The target is molybdenum cofactor guanylyltransferase from Alphaproteobacteria.

Target sequence: MIPACILAGGEARRLGGKGKALIKVSSKTLLDLVLEKLHEQVSLISINTRDKNVILNKKYVHIEDTFKDVGGAGPLAGVLSAIIWAKKVCPKSKYVLTVPVDCPFIPHDLVKNLYAATQDHRYDVIVASSNYNIHPVIAIWSVDLLSSLDLALRSGIRKIDMFTNSYDVKTINWDIKNIDPFFNINRPEDLIIANTFINS

Starting nanobody binder (numbered sequentially along the chain): EVQLAESGGGLVEPGGSLRLSCAASGRTFSDYDFGWGRQAPGKQRELVATIEDDGETNYVDSVKGRFTISRDNAKNTVYLQMNSLKPEDTAVYYCNAYYEEDSLSYKDSWGQGTQVTVSS

Here is the predicted structure of the unmutated complex.
């Protein structure tokens, strides 16, 4: 069992400008839906966000980005914060899982399949894909990446794939049967699709 | 996407000042966060200052109190006021714009750079 961090930052610019974590599908927030999918797959869950309203009435560890000066924006900064948190609270774990808050349908076997690839000790990052489209934020990260990730952020790298191009990455693919398990909620049309799926 | 054009670089004596400008065109300026990075010869680029879409600013320790980043949303321009310049500030300075799009996917752009040389 490994620790996990939900990357709950990001603005919902196309959905009314509030934080994505609090956007609702049916009667549940995106954060609640992701928490429901993860809580039996991982040992500990942290939530990376700047907005404390996201964690109101929740029993999960809240973490903020470690670089509040410069270079602390975006999902890669969230990954660094996840690694730092995991090394502190689970010092025997060599890995941490990240998932985005805008992905409410992640599969129940996410951690099982990603973690299986850690057993040959060849990869720095194990990333999820669906229909062979890679989802860089849905990944298991070696905590040994801490120093190189810190340097990358300080140099202005914000895109996950720009960072991971220099490392050993394994991709684990899921087939799409009904809905893409890694379907993202970014636009009003996505909410319609998600609500239709949940109510079917 | 967004196009960035830096200006205002030049040669200045130690203790002097320069003001860098970054004109942004393309997508809506007010949605972007901006920053300034610099790269000295043979060194890796480093961010030195950032300004968020809400105006919040951040600086690295080596420039705090000397550099000021600002933005003018009406003119689509970002500025870096550099005071008390030191020889170690000599670098090519790059404007950076970044914006979160879908699924925590960041779009970013860097300008062509403007040379700042601090020399006696």
């Amino acid at each position: 069992m490994i620790p996990a961090c939900i990357l709950a930052g990001g603005e919902a610019r196309r959905l009314g400008g509030k934080g994505k974590a609090l956007i609702k599908v049916s009667s549940k927030t995106l954060l609640d839906l992701v928490l429901e999918k993860l809580h039996e797959q991982v040992s500990l869950i942290s939530i990376n966000t700047r907005d404390k309203n996201v964690i109101l009435n929740k029993k999960y560890v809240h973490i903020e980005d470690t670089f509040k000066d410069v270079g602390g924006a975006g999902p890669l900064a969230g990954v660094l914060s996840a690694i730092i948190w995991a090394k502190k609270v689970c010092p025997k774990s060599k890995y941490v899982l990240t998932v985005p808050v805008d992905c409410p349908f992640i599969p129940h076997d996410l951690v099982k399949n990603l973690y299986a690839a850690t057993q040959d000790h060849r990869y720095d990052v194990i990333v999820a894909s669906s229909n062979y489209n890679i989802h860089p934020v849905i990944a298991i990260w070696s905590v040994d990446l801490l120093s190189s990730l810190d340097l990358a952020l300080r140099s202005g790298i914000r895109k996950i794939d720009m960072f991971t191009n220099s490392y050993d990455v394994k991709t684990i693919n899921w087939d799409i049967k009904n809905i893409d398990p890694f379907f993202n909620i970014n636009r009003p049309e996505d909410l319609i699709i998600a609500n239709t799926f949940i109510n079917s | 996407e967004v196009q960035l054009a830096e200006s205002g670089g030049g040669l200045v004596e130690p203790g002097g000042s320069l003001r860098l400008s970054c004109a942004a065109s393309g997508r809506t300026f007010s949605d972007y966060d901006f920053g300034w990075g610099r790269q000295a010869p043979g060194k890796q680029r480093e961010l030195v200052a950032t300004i968020e879409d809400d105006g919040e600013t951040n600086y690295v320790d080596s420039v705090k109190g000397r550099f000021t980043i600002s933005r003018d949303n009406a003119k689509n321009t970002v500025y870096l006021q550099m005071n008390s310049l030191k020889p170690e500030d000599t670098a090519v300075y790059y404007c950076n714009a970044y914006y979160e799009e879908d699924s925590l996917s960041y779009k970013d752009s860097w300008g062509q750079g403007t040379q700042v040389t601090v020399s006696s």

All structures and binding effects described here come from computation rather than measurement.

## Step 1: D31W

The predicted binding outcome for D31W, with the starting design as the point of comparison, is a large loss. Binder Asp31, in CDR1, hydrogen-bonds through its backbone to target Arg13. With tryptophan, the binder no longer has a reliable modelled placement. A backbone bond needs no particular side chain, so the bulk of the indole ring may be the difficulty.

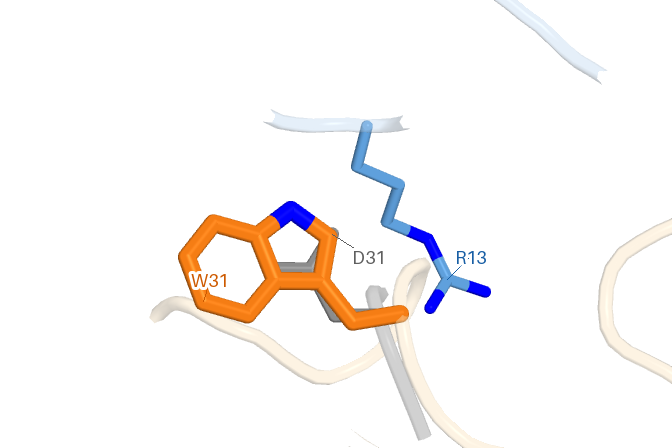
D31W beside target Arg13, with the old side chain in gray, the new one in orange and target residues in blue. Each close-up shows one of several predicted models, with close polar atoms joined by dashes; the description keeps to bonds found in a majority of the models.

## Step 2: Y106R

For the Y106R variant, the computed binding affinity declines sharply. Binder Tyr106, in CDR3, hydrogen-bonds to the backbone of target Gly74 and rests against Gly74, Pro75 and Arg158. The arginine variant yields no dependable complex, plausibly because it brings a positive charge close to Arg158.

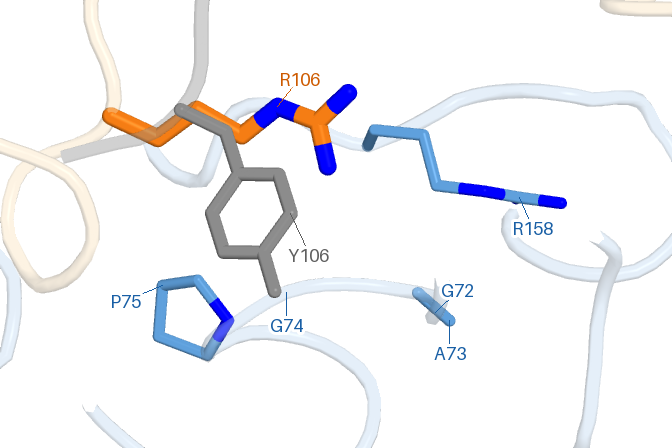
Y106R with target Gly74, Pro75 and Arg158.

## Step 3: D31I

Predicted affinity for the D31I variant stays about the same. Binder Ile31 gives up the backbone bond to target Arg13 and makes no persistent contact, and binder Tyr99 also leaves Arg13. Two like-charge pairings disappear as well: binder Arg27 with target Arg14, and binder Asp53 with target Glu11. Aspartate thus seems dispensable here, consistent with tryptophan being too large. The starting design remains the running best.

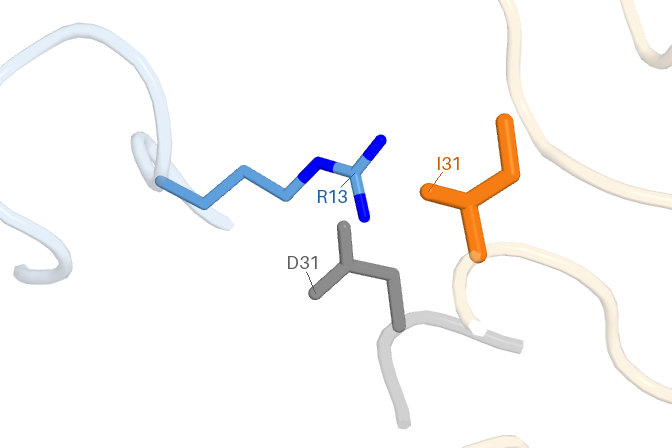
D31I beside target Arg13.

## Step 4: D102M

Incorporating D102M is expected to reduce affinity greatly. Binder Asp102, in CDR3, forms a salt bridge with target Arg14 and lies against Asn186. Methionine cannot supply that charge pairing, and the variant's binding mode becomes uncertain, suggesting that the carboxylate helps to anchor the loop.

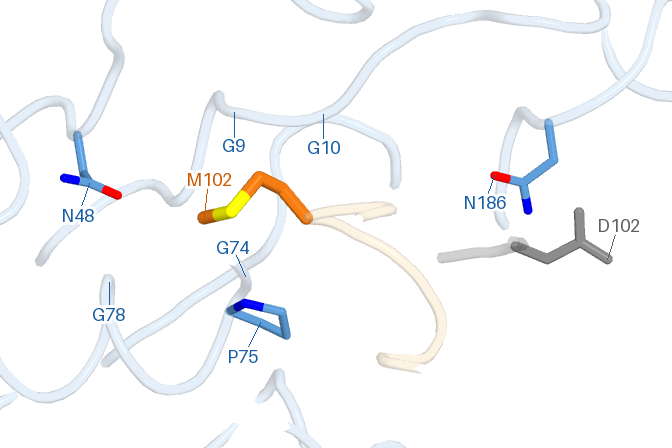
D102M laid onto the earlier design's pose, with target residues including Gly9, Gly10, Pro75 and Asn186.

## Step 5: Y106L

Relative to the running best, the modelled binding outcome for Y106L is a gain. Binder Leu106 keeps the contact with target Arg158 but relinquishes tyrosine's hydrogen bond and its packing against Gly74 and Pro75. The like-charge pairings of binder Arg27 and Asp53 vanish, as does a salt bridge from binder Glu101 to target Arg14.

These changes do not readily explain the gain, since D31I removes the same repulsions without benefit. A compact, uncharged side chain may simply fit better along the aliphatic part of Arg158. Y106L is carried forward.

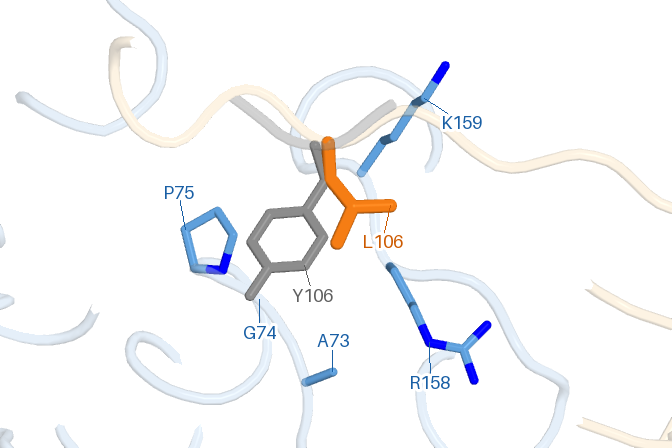
Y106L with target Gly74, Pro75, Arg158 and Lys159.

## Step 6: D53Q

For the D53Q variant, the predicted binding affinity holds steady. The salt bridge from binder Asp53, in CDR2, to target Arg13 gives way to a glancing contact, and binder Leu104 loses its packing against target Pro75. The salt bridge apparently contributes little, and the mutation is not retained.

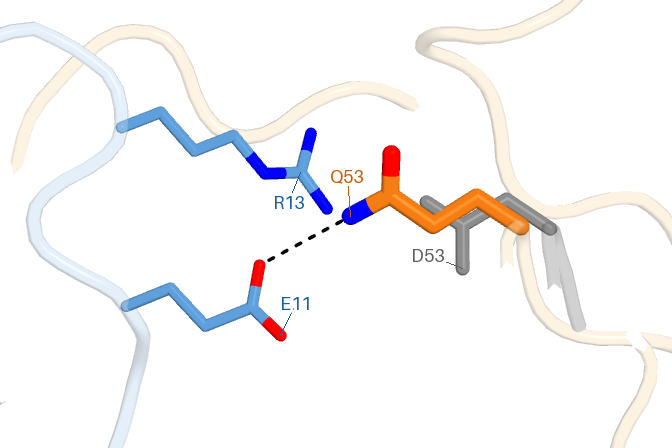
D53Q near target Glu11 and Arg13.

## Step 7: E100D/L104W

Computed affinity for the E100D/L104W variant goes down steeply. In the binder's CDR3, Glu100 only grazes target Gly10, whereas Leu104 sits in a hydrophobic pocket lined by target Pro75, Pro100 and Val137. The double mutant cannot be placed with confidence. Tryptophan may overfill the pocket, or the shorter aspartate may disturb the loop, and this step cannot separate the two.

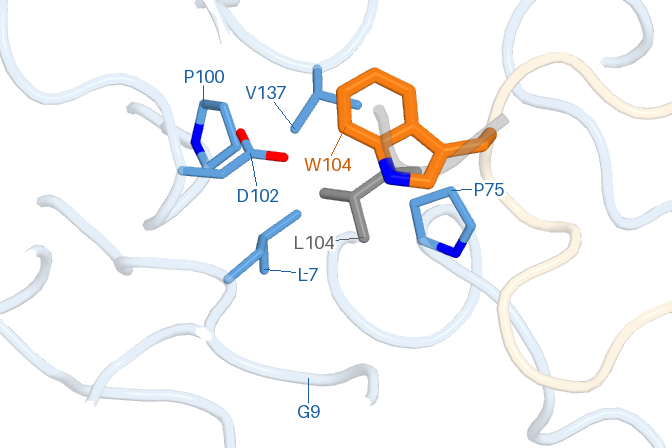
L104W laid onto the earlier design's pose, with target Leu7, Pro75, Pro100 and Val137.

## Step 8: E100S

Incorporating E100S is predicted to reduce affinity substantially. No well-defined complex remains, a result that the marginal contact between binder Glu100 and target Gly10 does not account for. Glutamate's length or charge may support the conformation of CDR3, so E100D could also have contributed to the preceding loss.

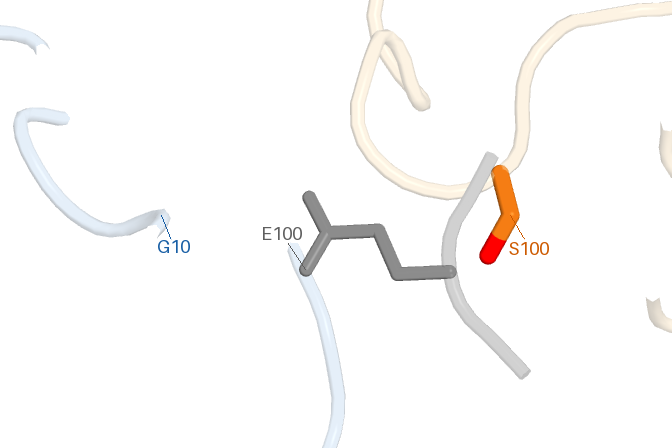
E100S beside target Gly10.

## Step 9: Y99L/L104F

Against the running best, the expected binding outcome for Y99L/L104F is a gain. Binder Tyr99, in CDR3, merely brushes target Arg13, and Leu99 has no lasting contact. Binder Phe104 keeps leucine's contacts with target Pro75, Pro100 and Val137 and also reaches target Leu7 and Asp102. In the framework, binder Arg45 gains a hydrogen bond to the backbone of target Ser155.

Fuller occupation of the pocket by a flat, nonpolar ring is a plausible explanation, although neither mutation is tested alone. Both enter the running best.

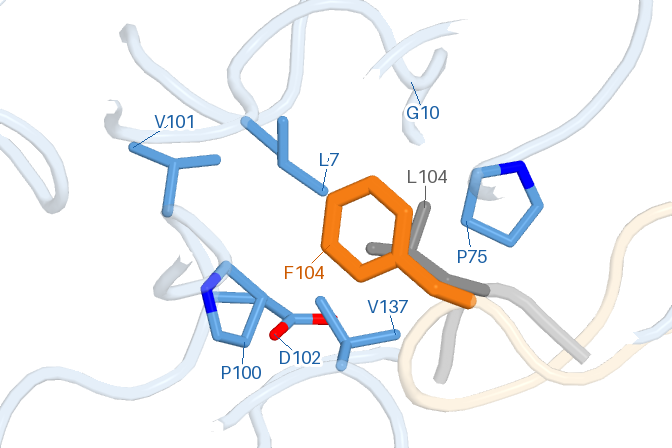
L104F among target Leu7, Pro75, Pro100, Asp102 and Val137.

## Step 10: Y98L/F104V

For the Y98L/F104V variant, the modelled binding affinity declines markedly. Binder Tyr98, in CDR3, lies against target Ala73 and Arg158, while Phe104 occupies the pocket. With both rings replaced by smaller aliphatic groups, the binder has no convincing position on the target. Lost packing at either site, or at both, could be responsible.

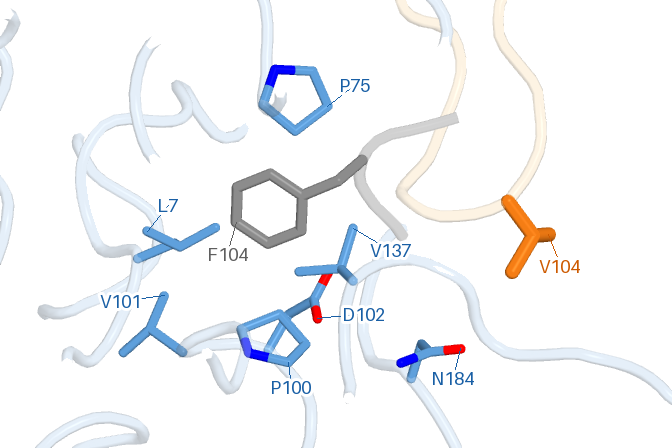
F104V laid onto the earlier design's pose, with target Leu7, Pro75, Pro100 and Val137.

## Step 11: D53S

Predicted affinity for the D53S variant goes up. Binder Asp53 by now has only a faint contact with target Arg13, and Ser53 has no consistent partner. The neighbouring binder Glu52 also loses its salt bridge to target Arg50, so the contacts leave the gain unexplained. Because glutamine made no difference in an earlier background, serine's small size may matter more than the removal of charge. D53S is carried forward.

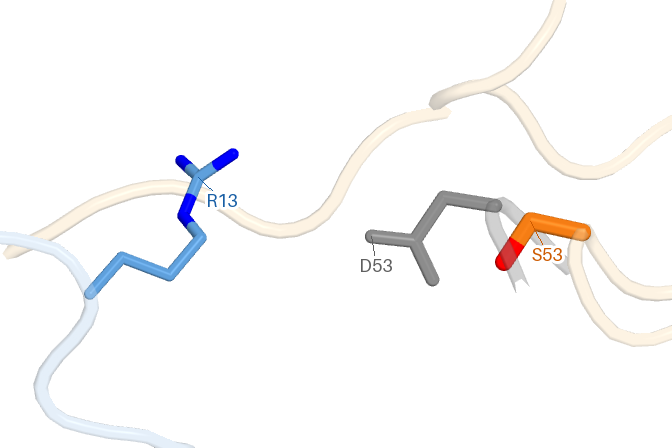
D53S near target Arg13.

## Step 12: E100N

Incorporating E100N is computed to reduce affinity severely. In the running best, binder Glu100 now lies against target Gly74 and hydrogen-bonds to its backbone. The asparagine variant has no trustworthy binding mode. Aspartate, serine and asparagine are all shorter than glutamate, so reach may be the shared deficit, although the aspartate result is confounded by L104W.

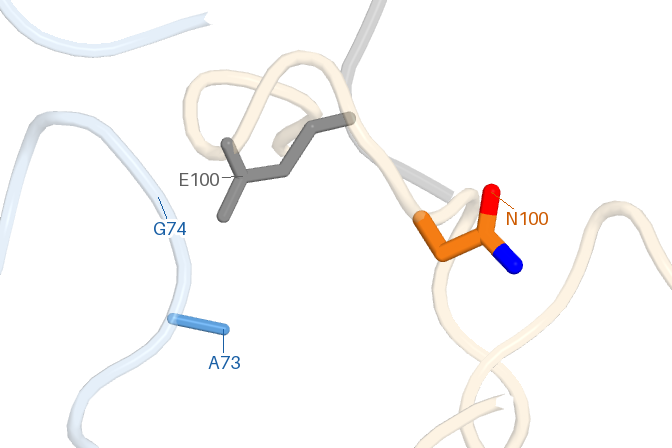
E100N laid onto the earlier design's pose, with target Ala73 and Gly74.

## Step 13: S103W

Compared with the running best, the predicted binding outcome for S103W is a large loss. Binder Ser103, in CDR3, hydrogen-bonds to target Asn184 and Asn186, with a further bond from its backbone to Asn186. Trp103 abandons these and instead contacts target Leu7, Ala8, Gly10 and Pro75.

The surrounding contacts rearrange. Binder Glu100 trades target Gly74 for a backbone hydrogen bond to Arg13, and binder Phe104 loses target Leu7, while binder Glu101 and Leu106 pick up target Arg14 and Lys159, respectively. The new contacts apparently do not compensate for the lost polar network and the ring's intrusion beside Phe104.

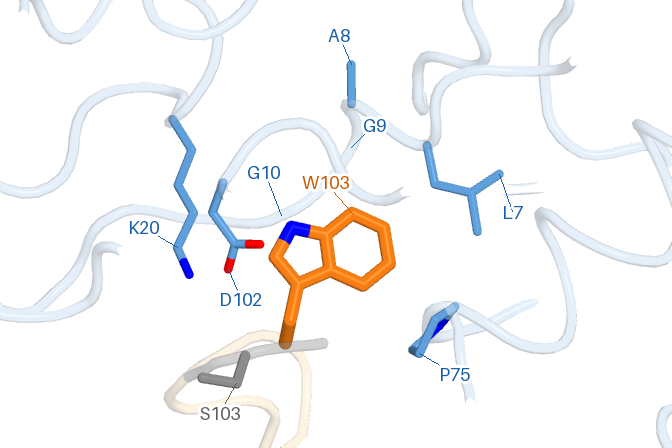
S103W with target Leu7, Ala8, Gly10 and Pro75.

## Step 14: F104G

For the F104G variant, the expected binding affinity declines drastically. Binder Phe104 contacts target Leu7, Pro75, Pro100, Val101, Asp102 and Val137, and without its side chain the complex is no longer modelled with confidence. Glycine would empty the pocket and make the loop more flexible. This single mutation supports a central role for position 104.

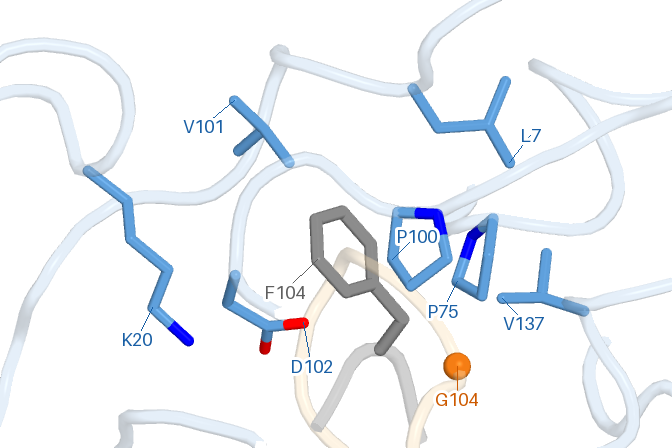
F104G with target Leu7, Pro75, Pro100, Val101, Asp102 and Val137.

## Step 15: N58G

Computed affinity for the N58G variant stays essentially the same. Binder Asn58, in CDR2, rests against target Asp69, whereas Gly58 only skims Asp69 and Val70. The side chain appears to add little, and the mutation is not retained.

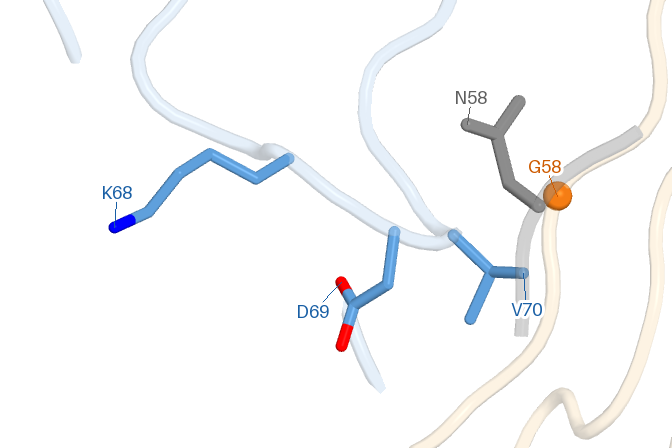
N58G beside target Lys68, Asp69 and Val70.

## Final design and target preferences

The best design overall is that of step 11, carrying D53S/Y99L/L104F/Y106L. It is predicted to bind far better than the starting design, with a confidently modelled interface.

Final sequence: EVQLAESGGGLVEPGGSLRLSCAASGRTFSDYDFGWGRQAPGKQRELVATIESDGETNYVDSVKGRFTISRDNAKNTVYLQMNSLKPEDTAVYYCNAYLEEDSFSLKDSWGQGTQVTVSS

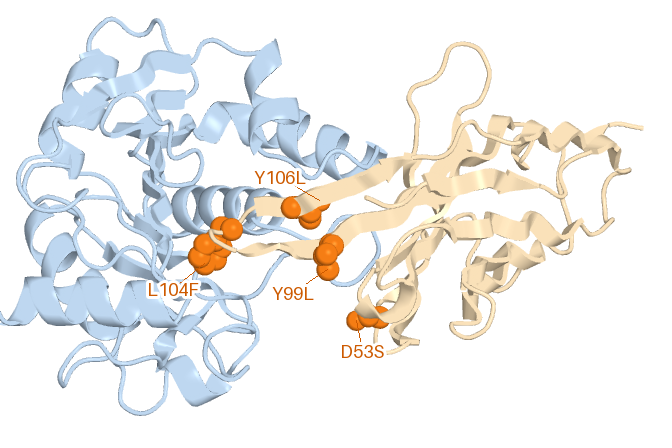
The final complex, with the target in pale blue, the binder in pale orange and the side chains that differ from the start as orange spheres.

The predictions favor an interface carried chiefly by the binder's CDR3. Position 104 calls for a substantial hydrophobic side chain in the pocket around target Leu7, Pro75, Pro100 and Val137, with phenylalanine in the best design. Around it, they favor glutamate at 100 reaching target Gly74, aspartate at 102 paired with target Arg14, a small hydrogen-bonding residue at 103 facing target Asn184 and Asn186, and leucine at 106 against target Arg158.

Binder Asn96 and Tyr98 also engage Arg158, and binder Asp108 pairs with target Lys159. Binder Gln44, Arg45, Leu47, Thr50, Val60 and Trp110 cover a patch formed by target Val70, Leu151 and Arg154 to Gly156. None of these binder residues is tested individually. Positions 31, 53 and 58 are more permissive, with serine preferred at 53.

The predictions disfavor tryptophan at binder positions 31 and 103, arginine at 106, shorter side chains at 100, methionine in place of the acid at 102 and an emptied pocket at 104. The variants with tryptophan or valine at 104 also fare poorly, although each carries a second mutation.